Nanobody variants against a HigA family antidote protein

The target was a bacterial addiction module antidote protein of the HigA family: MSNKKNLLPMIHPGEILLEEFIRPLDLSLAAVSRATSIPASRLTEITKCRRSITAETALRLARFFGTTPAFWVGLQAEHDLEAAERAVGKKVKKEVTALAR

The starting nanobody, numbered sequentially along its chain: EVQLVESGGGLVQAGGSLRLFCAASGFTYDNDIGSWLRQAPGKRREWVALINPDGDTFYADSVKDRFTISRDNAKNTVSLQMNSLKPEDTAIYFCARIAFDYSYGRPNTFIYWGQGTQVTVSS

In silico complex, binder last:
């Protein structure tokens, strides 16, 4: 029994931070804020998917969790690219001619 | 198959010490978070301590300066040294380990739990 999806819901990096790191470890946003020096309000906005993870935030999260910074930056970049594709992808294909080799 | 087994729990008088061990078998990740959590009777499970892949350690305020988390990579073991124990530390202690797949732009995490070991601190 195989699940195949051609278009999945977009995954915001704040959702990954909350659901794959914070909640499984029973951390509070306050504890993460103290450990990383990221303002608690900023963590709240990130985990509610209202704010991007910047490079500085990525460095701080990577230090605390022991990931690479590229893990967080990559999640954000993938999200932003998918959002842009959905918003303007057809317009770009109309307006820009692919380079022939 | 990954298995985490906690050991080292038991009964101890207040002020005493215990050392918990979390041994992993079938765990092939070199880069993971090790963590201890606890659940007292009738209460929600709460985070106690964490050691990240780089060896940095972090603690809940309630155990800071009394508990020390450590890792022995050769034995694939995460440990929790618990000093100056209080009756409030009575709980089932669980080991958790979170492993990452570092695919660029793709989050794959795997969470493994032990079965728990009882710590009882008498007054």
């Amino acid at each position: 029994m195989s699940n195949k999806k051609n278009l999945l819901p977009m995954i915001h990096p704040g959702e990954i931070l909350l659901e794959e790191f914070i909640r499984p470890l029973d951390l509070s946003l306050a504890a993460v804020s103290r450990a990383t020096s990221i303002p608690a309000s900023r963590l709240t906005e990130i985990t509610k998917c209202r704010r991007s993870i910047t490079a500085e935030t990525a460095l701080r999260l990577a230090r605390f969790f022991g990931t690479t910074p590229a893990f967080w930056v990559g999640l954000q970049a993938e999200h932003d690219l998918e959002a842009a594709e959905r918003a303007v992808g057809k317009k770009v294909k109309k307006e820009v001619t692919a380079l022939a080799r | 198959e990954v298995q985490l087994v906690e050991s080292g729990g038991g009964l101890v008088q207040a002020g005493g010490s215990l050392r918990l061990f979390c041994a992993a078998s079938g765990f092939t990740y070199d880069n993971d978070i090790g963590s201890w959590l606890r659940q007292a009777p009738g209460k929600r499970r709460e985070w106690v301590a964490l050691i990240n892949p780089d060896g940095d350690t972090f603690y809940a305020d309630s155990v800071k300066d009394r508990f020390t988390i450590s890792r022995d990579n050769a034995k694939n073991t995460v440990s929790l040294q618990m000093n100056s124990l209080k009756p409030e530390d009575t709980a089932i202690y669980f080991c958790a380990r979170i492993a990452f797949d570092y695919s660029y732009g793709r989050p794959n995490t795997f969470i493994y739990w032990g079965q728990g070991t009882q710590v009882t601190v008498s007054s």

All structures and binding outcomes described here were predicted by computation rather than measured.

1. The first step changed binder asparagine 52 to tyrosine and arginine 106 to histidine. Asn52, in CDR2, had hydrogen-bonded to the backbone of target Arg63 and Phe64 and rested against Phe65 and Gly66, while Arg106, in CDR3, had grazed target Glu78. The variant was a far poorer predicted binder, and the start remained the working design. No reliable pose emerged. A bulky ring probably could not fit where the small amide met the target backbone, though the swap at 106 may have contributed.

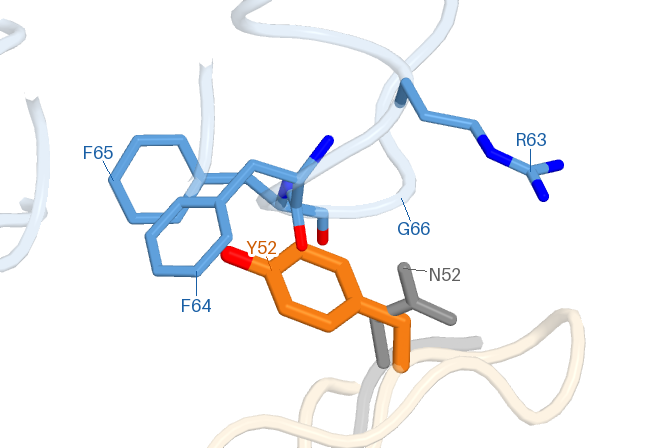
Asparagine 52 to tyrosine, overlaid on the earlier pose, with the old side chain gray, the new one orange and target Arg63, Phe64, Phe65 and Gly66 blue. The close-ups each come from a single predicted structure, whose polar contacts are dashed; some don't hold up in repeat predictions, and the text doesn't count them.

2. In CDR2, aspartate 54 went to asparagine and phenylalanine 58 to glutamate. Asp54 had only brushed target Gly66, whereas Phe58 had lain against target Phe64. The predicted effect was negative, and both swaps were dropped. The complex could not be modelled with confidence, but putting a carboxylate against an aromatic ring plausibly sacrificed hydrophobic packing.

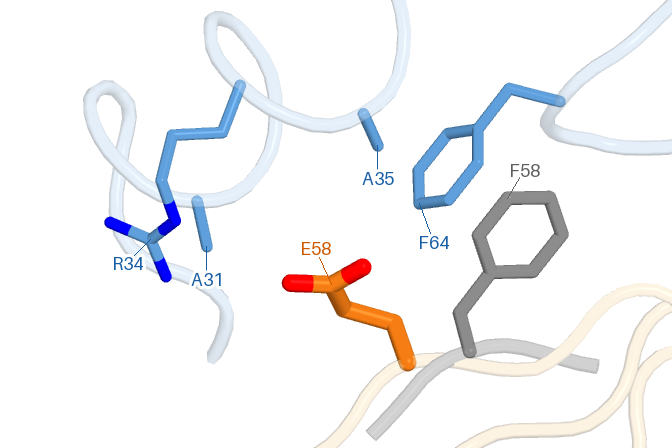
Phenylalanine 58 to glutamate, with target Ala31, Arg34, Ala35 and Phe64.

3. Next came aspartate 32 to tyrosine in CDR1 and threonine 109 to valine in CDR3. Asp32 had made no lasting contact, and Thr109 had hydrogen-bonded to target Glu20. The modelled interaction got much stronger, and this became the working design. Val109 packed against target Glu20 and Phe71, while Tyr32 stayed off the target. Binder Ile33 also reached target Phe21, and binder Pro107 lost target Ile16. Valine has a methyl in place of threonine's hydroxyl, which may have suited this largely nonpolar patch, although an indirect contribution from Tyr32 could not be excluded.

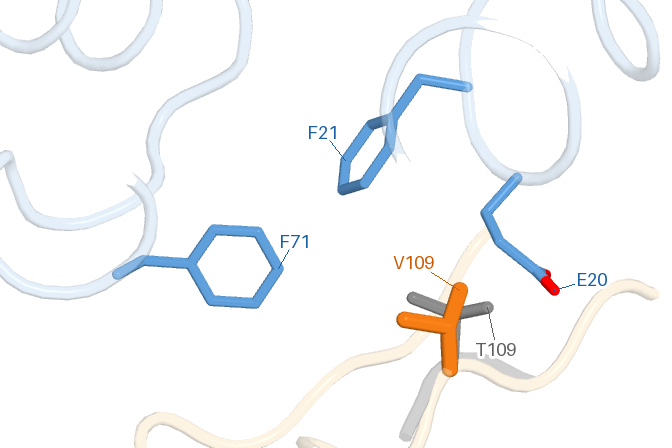
Threonine 109 to valine, with target Glu20, Phe21 and Phe71.

4. Two CDR3 rings were swapped, phenylalanine 100 to threonine and tyrosine 102 to aspartate. Phe100 had leaned on target Phe21 and Thr67, and Tyr102 had skimmed target Thr67 and Thr68. The predicted effect was strongly negative, so the working design stood. Thr100 touched target Phe21 and Phe71, and Asp102 scarcely reached target Thr68. Binder Ile98 picked up target Phe21, but binder Asn52 lost its hydrogen bond to target Phe64. Removing aromatic surface and adding charge beside a hydrophobic patch could both have been costly.

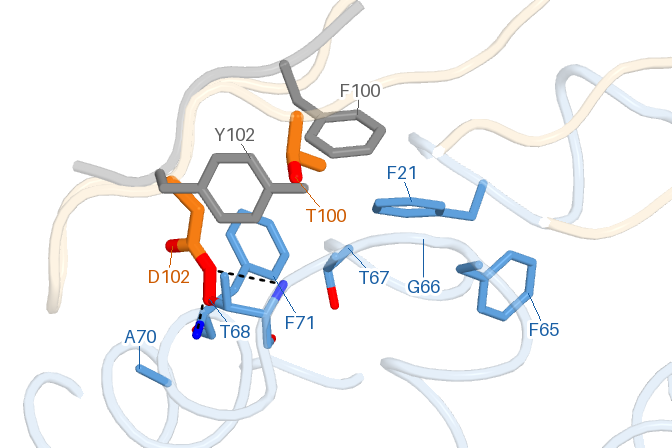
Phenylalanine 100 to threonine and tyrosine 102 to aspartate, near target Phe21, Thr67, Thr68 and Phe71.

5. This step took phenylalanine 100 to asparagine and isoleucine 111 to histidine, both in CDR3. Phe100 had contacted target Phe21 and Thr67, and Ile111 had sat on target Pro24. The result was a better predicted binder, and both swaps were carried forward. Asn100 hydrogen-bonded to the backbone of target Gly66 and packed against Thr67 and Phe71. His111 kept the Pro24 contact and hydrogen-bonded to both the backbone and side chain of target Glu20. Elsewhere, binder Asp54 formed a salt bridge with target Arg63, and binder Ile98 and Tyr102 reached target Phe21 and Gly74, respectively. The added contacts presumably outweighed the loss of binder Asn52's bond to target Phe64, but neither swap could be credited alone.

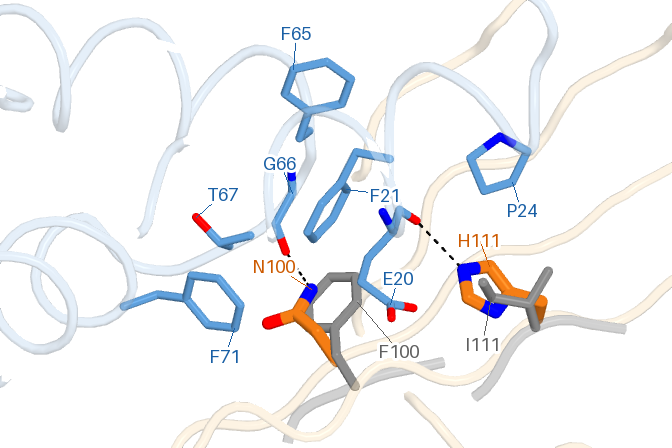
Phenylalanine 100 to asparagine and isoleucine 111 to histidine, near target Glu20, Pro24, Gly66, Thr67 and Phe71.

6. Binder phenylalanine 58 went to tyrosine and tyrosine 104 to glycine. Phe58 had rested on target Ala35 and Phe64, while Tyr104, in CDR3, had no consistent partner. The modelled interaction was essentially unchanged, and the working design was retained. Tyr58 made the same contacts as phenylalanine, and Gly104 made no steady ones. Binder Trp47 gained target Asp26, and binder Tyr102 lost target Gly74. Apparently position 58 had room for a hydroxyl, and the ring at 104 was dispensable.

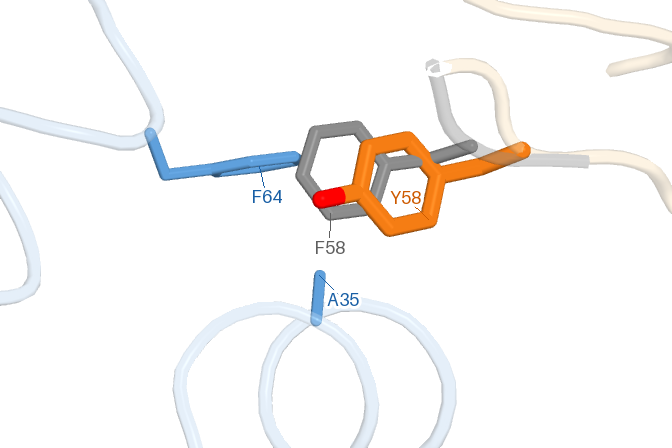
Phenylalanine 58 to tyrosine, with target Ala35 and Phe64.

7. The CDR3 swaps here were asparagine 100 to histidine and tyrosine 102 to threonine. Asn100 had bonded to the backbone of target Gly66 and touched Thr67 and Phe71, while Tyr102 had lain across target Phe71, Gly74 and Leu75. This was a poorer predicted binder and was set aside. His100 preserved the packing without the hydrogen bond, and Thr102 lost steady contact altogether. Threonine was probably too short to cover the surface that tyrosine had reached, though either swap could have mattered.

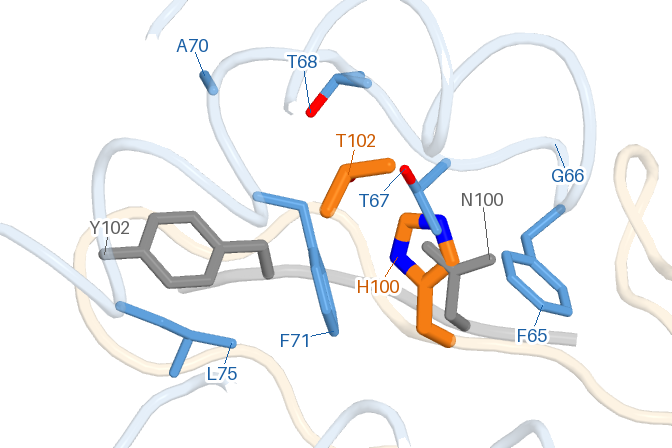
Asparagine 100 to histidine and tyrosine 102 to threonine, near target Gly66, Thr67, Phe71 and Leu75.

8. Further along CDR3, proline 107 was changed to valine and histidine 111 to threonine. Pro107 had nestled against target Phe71 and Leu75, and His111 had bonded to target Glu20 while touching Pro24. The modelled interaction got much weaker, and neither swap was kept. There was no trustworthy pose from which to read contacts. Proline restricts the backbone, so its removal may have loosened the loop, but this step alone could not separate that from the loss of histidine.

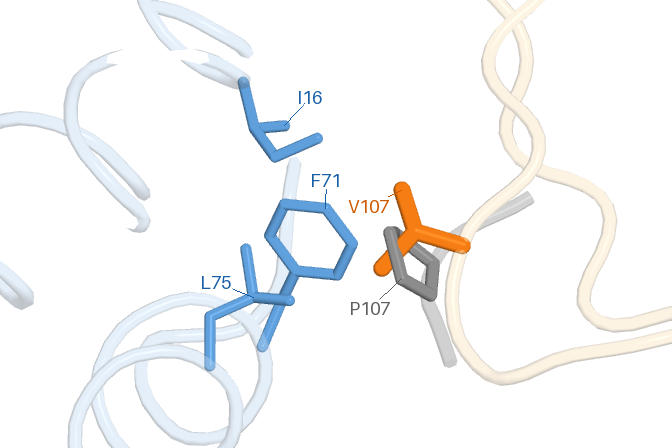
Proline 107 to valine, with target Ile16, Phe71 and Leu75.

9. Binder aspartate 54 was lengthened to glutamate, and isoleucine 98 was shortened to valine. Asp54 had formed a salt bridge with target Arg63, and Ile98, in CDR3, had packed against target Phe21 and Leu25. The predicted effect was large and negative, leaving the working design as it was. The nanobody could not be placed confidently, so contacts offered no explanation. Both swaps preserved chemical character, which suggested that exact reach mattered at one or both sites.

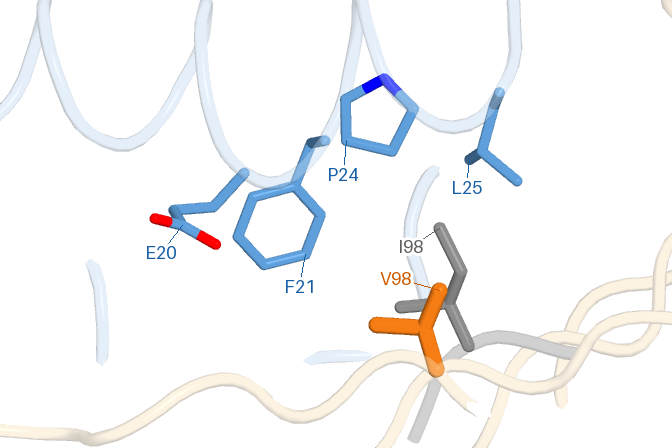
Isoleucine 98 to valine, with target Glu20, Phe21, Pro24 and Leu25.

10. The next step paired binder phenylalanine 58 to alanine with proline 107 to threonine. Phe58 had covered target Ala35 and Phe64, and Pro107 had met target Phe71 and Leu75. A far poorer predicted binder resulted, and it was discarded. Its pose was uncertain. Each position had now appeared in another unfavorable pair, consistent with a need for an aromatic ring at 58 and proline at 107, although neither loss was tested alone.

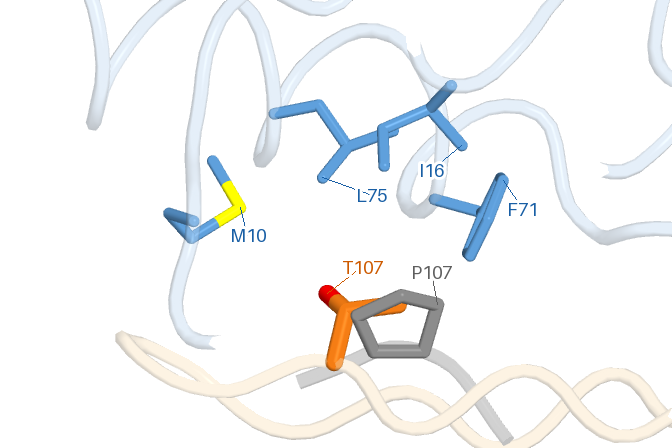
Proline 107 to threonine, with target Met10, Ile16, Phe71 and Leu75.

11. In CDR1, asparagine 31 went to threonine and serine 35 to threonine. Asn31 had lacked a stable contact, and Ser35 had just reached target Leu25. The modelled interaction became far weaker, so both original residues stayed. Thr31 remained off the target, while Thr35 packed against target Leu25. These contacts did not explain the drop. The extra methyl at 35 might have crowded its neighbors, but that was conjecture.

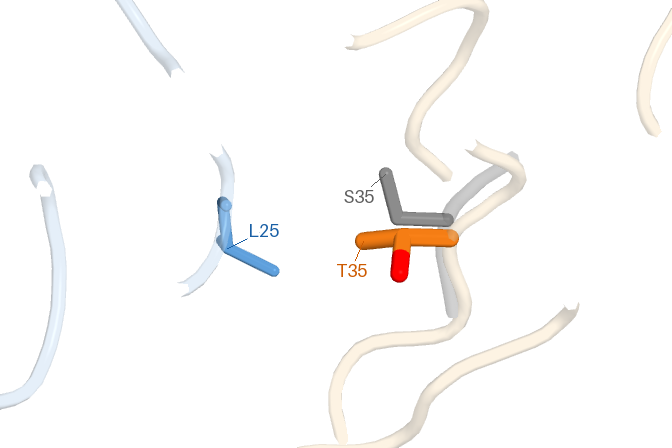
Serine 35 to threonine, with target Leu25.

12. Binder aspartate 56 was swapped to alanine and tyrosine 102 to histidine. Asp56, in CDR2, had made a salt bridge with target Arg63, and Tyr102 had spanned target Phe71, Gly74 and Leu75. The predicted effect was negative, and the pair was not adopted. Ala56 had no lasting contact, His102 lay against target Thr68 instead, and binder Asn100 lost its bond to target Gly66. The missing charge pair, the altered CDR3 packing or both probably accounted for the decline.

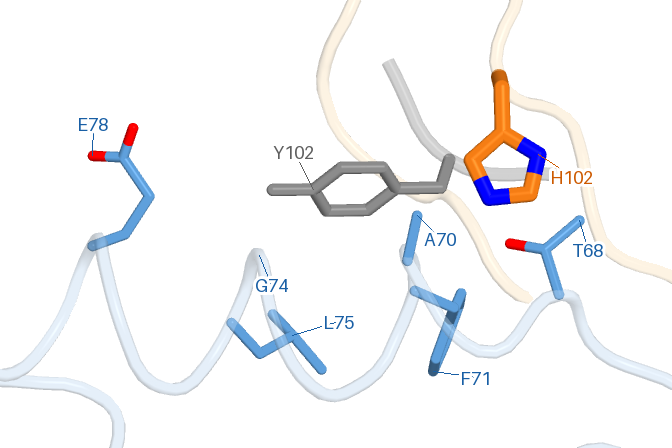
Tyrosine 102 to histidine, near target Thr68, Phe71, Gly74 and Leu75.

13. This step combined binder phenylalanine 58 to tyrosine with asparagine 100 to phenylalanine, the starting residue there. Phe58 had touched target Ala35 and Phe64, and Asn100 had bonded to target Gly66 beside Thr67 and Phe71. The modelled interaction got stronger, making this the working design. Tyr58 kept the same partners, and Phe100 settled against target Phe21 and Thr67. Binder Asn52 regained target Gly66 and its bond to Phe64, and framework Trp113 bonded to the backbone of target Pro24. Meanwhile, binder Asp54, Tyr102 and Pro107 let go of target Arg63, Gly74 and Leu75, respectively. Since Tyr58 had been part of a neutral pair in step 6, the hydrophobic ring at 100 was the likelier source of the gain.

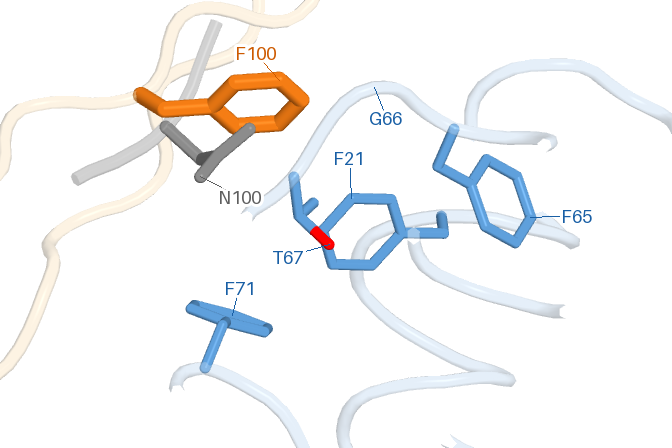
Asparagine 100 to phenylalanine, near target Phe21, Gly66, Thr67 and Phe71.

14. Binder asparagine 52 went to aspartate and valine 109 to lysine. Asn52 had bonded to the backbone of target Arg63 and Phe64 and touched Gly66, while Val109 had rested on target Phe21. The variant was a much poorer predicted binder and went no further. It had no dependable pose, but chemistry offered a possible reason for each swap. Aspartate lacks the amide that donates hydrogen bonds to backbone carbonyls, and lysine would bring a long, charged side chain to a nonpolar contact.

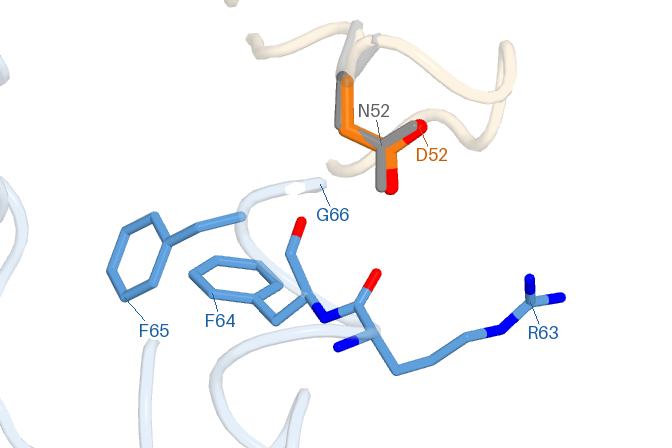
Asparagine 52 to aspartate, overlaid on the earlier pose, with target Arg63, Phe64, Phe65 and Gly66.

15. Within CDR2, proline 53 was changed to serine and aspartate 56 to serine. Pro53 had sat against target Gly66, and Asp56 had paired with target Arg63. The predicted effect was sharply negative, and the working design held. Each serine only grazed the old partner, and binder Trp113 lost its bond to target Pro24. Binder Asp54 took up a salt bridge with target Arg63 and binder Pro107 regained target Leu75, evidently without making up the difference. A more flexible loop, the loss of charge at 56 or both may have been responsible.

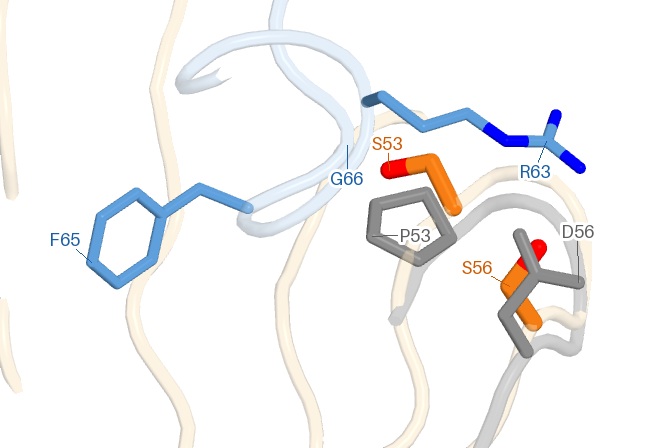
Proline 53 to serine and aspartate 56 to serine, with target Arg63, Phe65 and Gly66.

16. Binder asparagine 31 was swapped to glycine and histidine 111 to threonine. Asn31 had no regular partner, whereas His111 had hydrogen-bonded to target Glu20 and packed against it and Pro24. The predicted effect was about neutral, and the swaps were not carried forward. Gly31 stayed off the target, Thr111 only brushed target Glu20 and Pro24, and binder Trp47 gained target Leu25. The histidine's hydrogen bonds therefore seemed dispensable here, which pointed to the loss of Pro107 as the likelier problem in step 8.

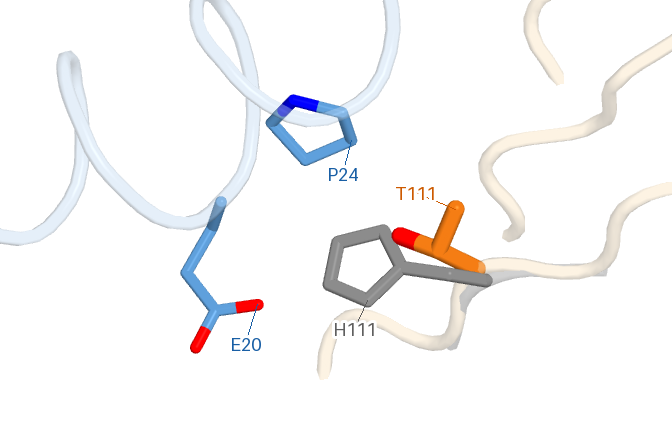
Histidine 111 to threonine, with target Glu20 and Pro24.

The best design overall came from step 13 and was a far better predicted binder than the start, with a confidently modelled interface. It differed from the start in carrying Tyr32, Tyr58, Val109 and His111: EVQLVESGGGLVQAGGSLRLFCAASGFTYDNYIGSWLRQAPGKRREWVALINPDGDTYYADSVKDRFTISRDNAKNTVSLQMNSLKPEDTAIYFCARIAFDYSYGRPNVFHYWGQGTQVTVSS

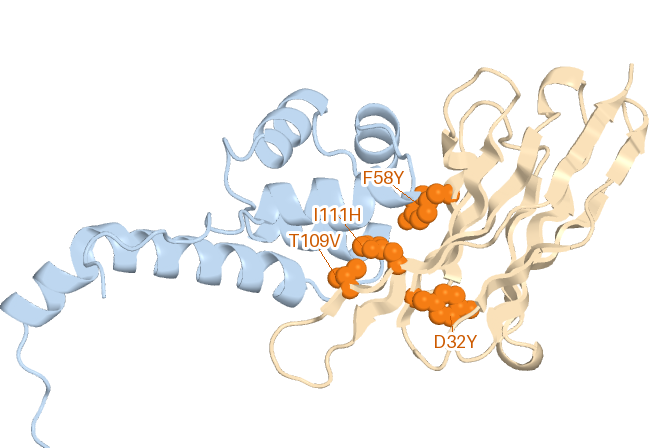
The whole final complex, with the target pale blue, the binder pale orange and the side chains that differ from the start as orange spheres.

Against this target, the predictions favored hydrophobic packing flanked by well-placed polar groups, although the paired swaps left each position's role an inference. In CDR3, that meant Ile98 against target Leu25, Phe100 and Val109 against target Phe21, Pro107 against target Phe71, and tyrosine at 102. In CDR2, they favored the Asn52 amide on the backbone of target Arg63 and Phe64, Pro53 against target Gly66, the Asp56 carboxylate beside target Arg63, and phenylalanine or tyrosine at 58 over target Ala35 and Phe64. Framework Arg45 and Asp61 formed salt bridges with target Asp26 and Arg34, respectively, but were never varied.

Binder position 104 appeared to tolerate glycine, and position 111 either histidine or threonine. The predictions disfavored variants that put charge at binder positions 52, 58, 102 or 109, added bulk at 35 or 52, shortened the side chain at 98 or 102, or gave up Asp56 or either interface proline.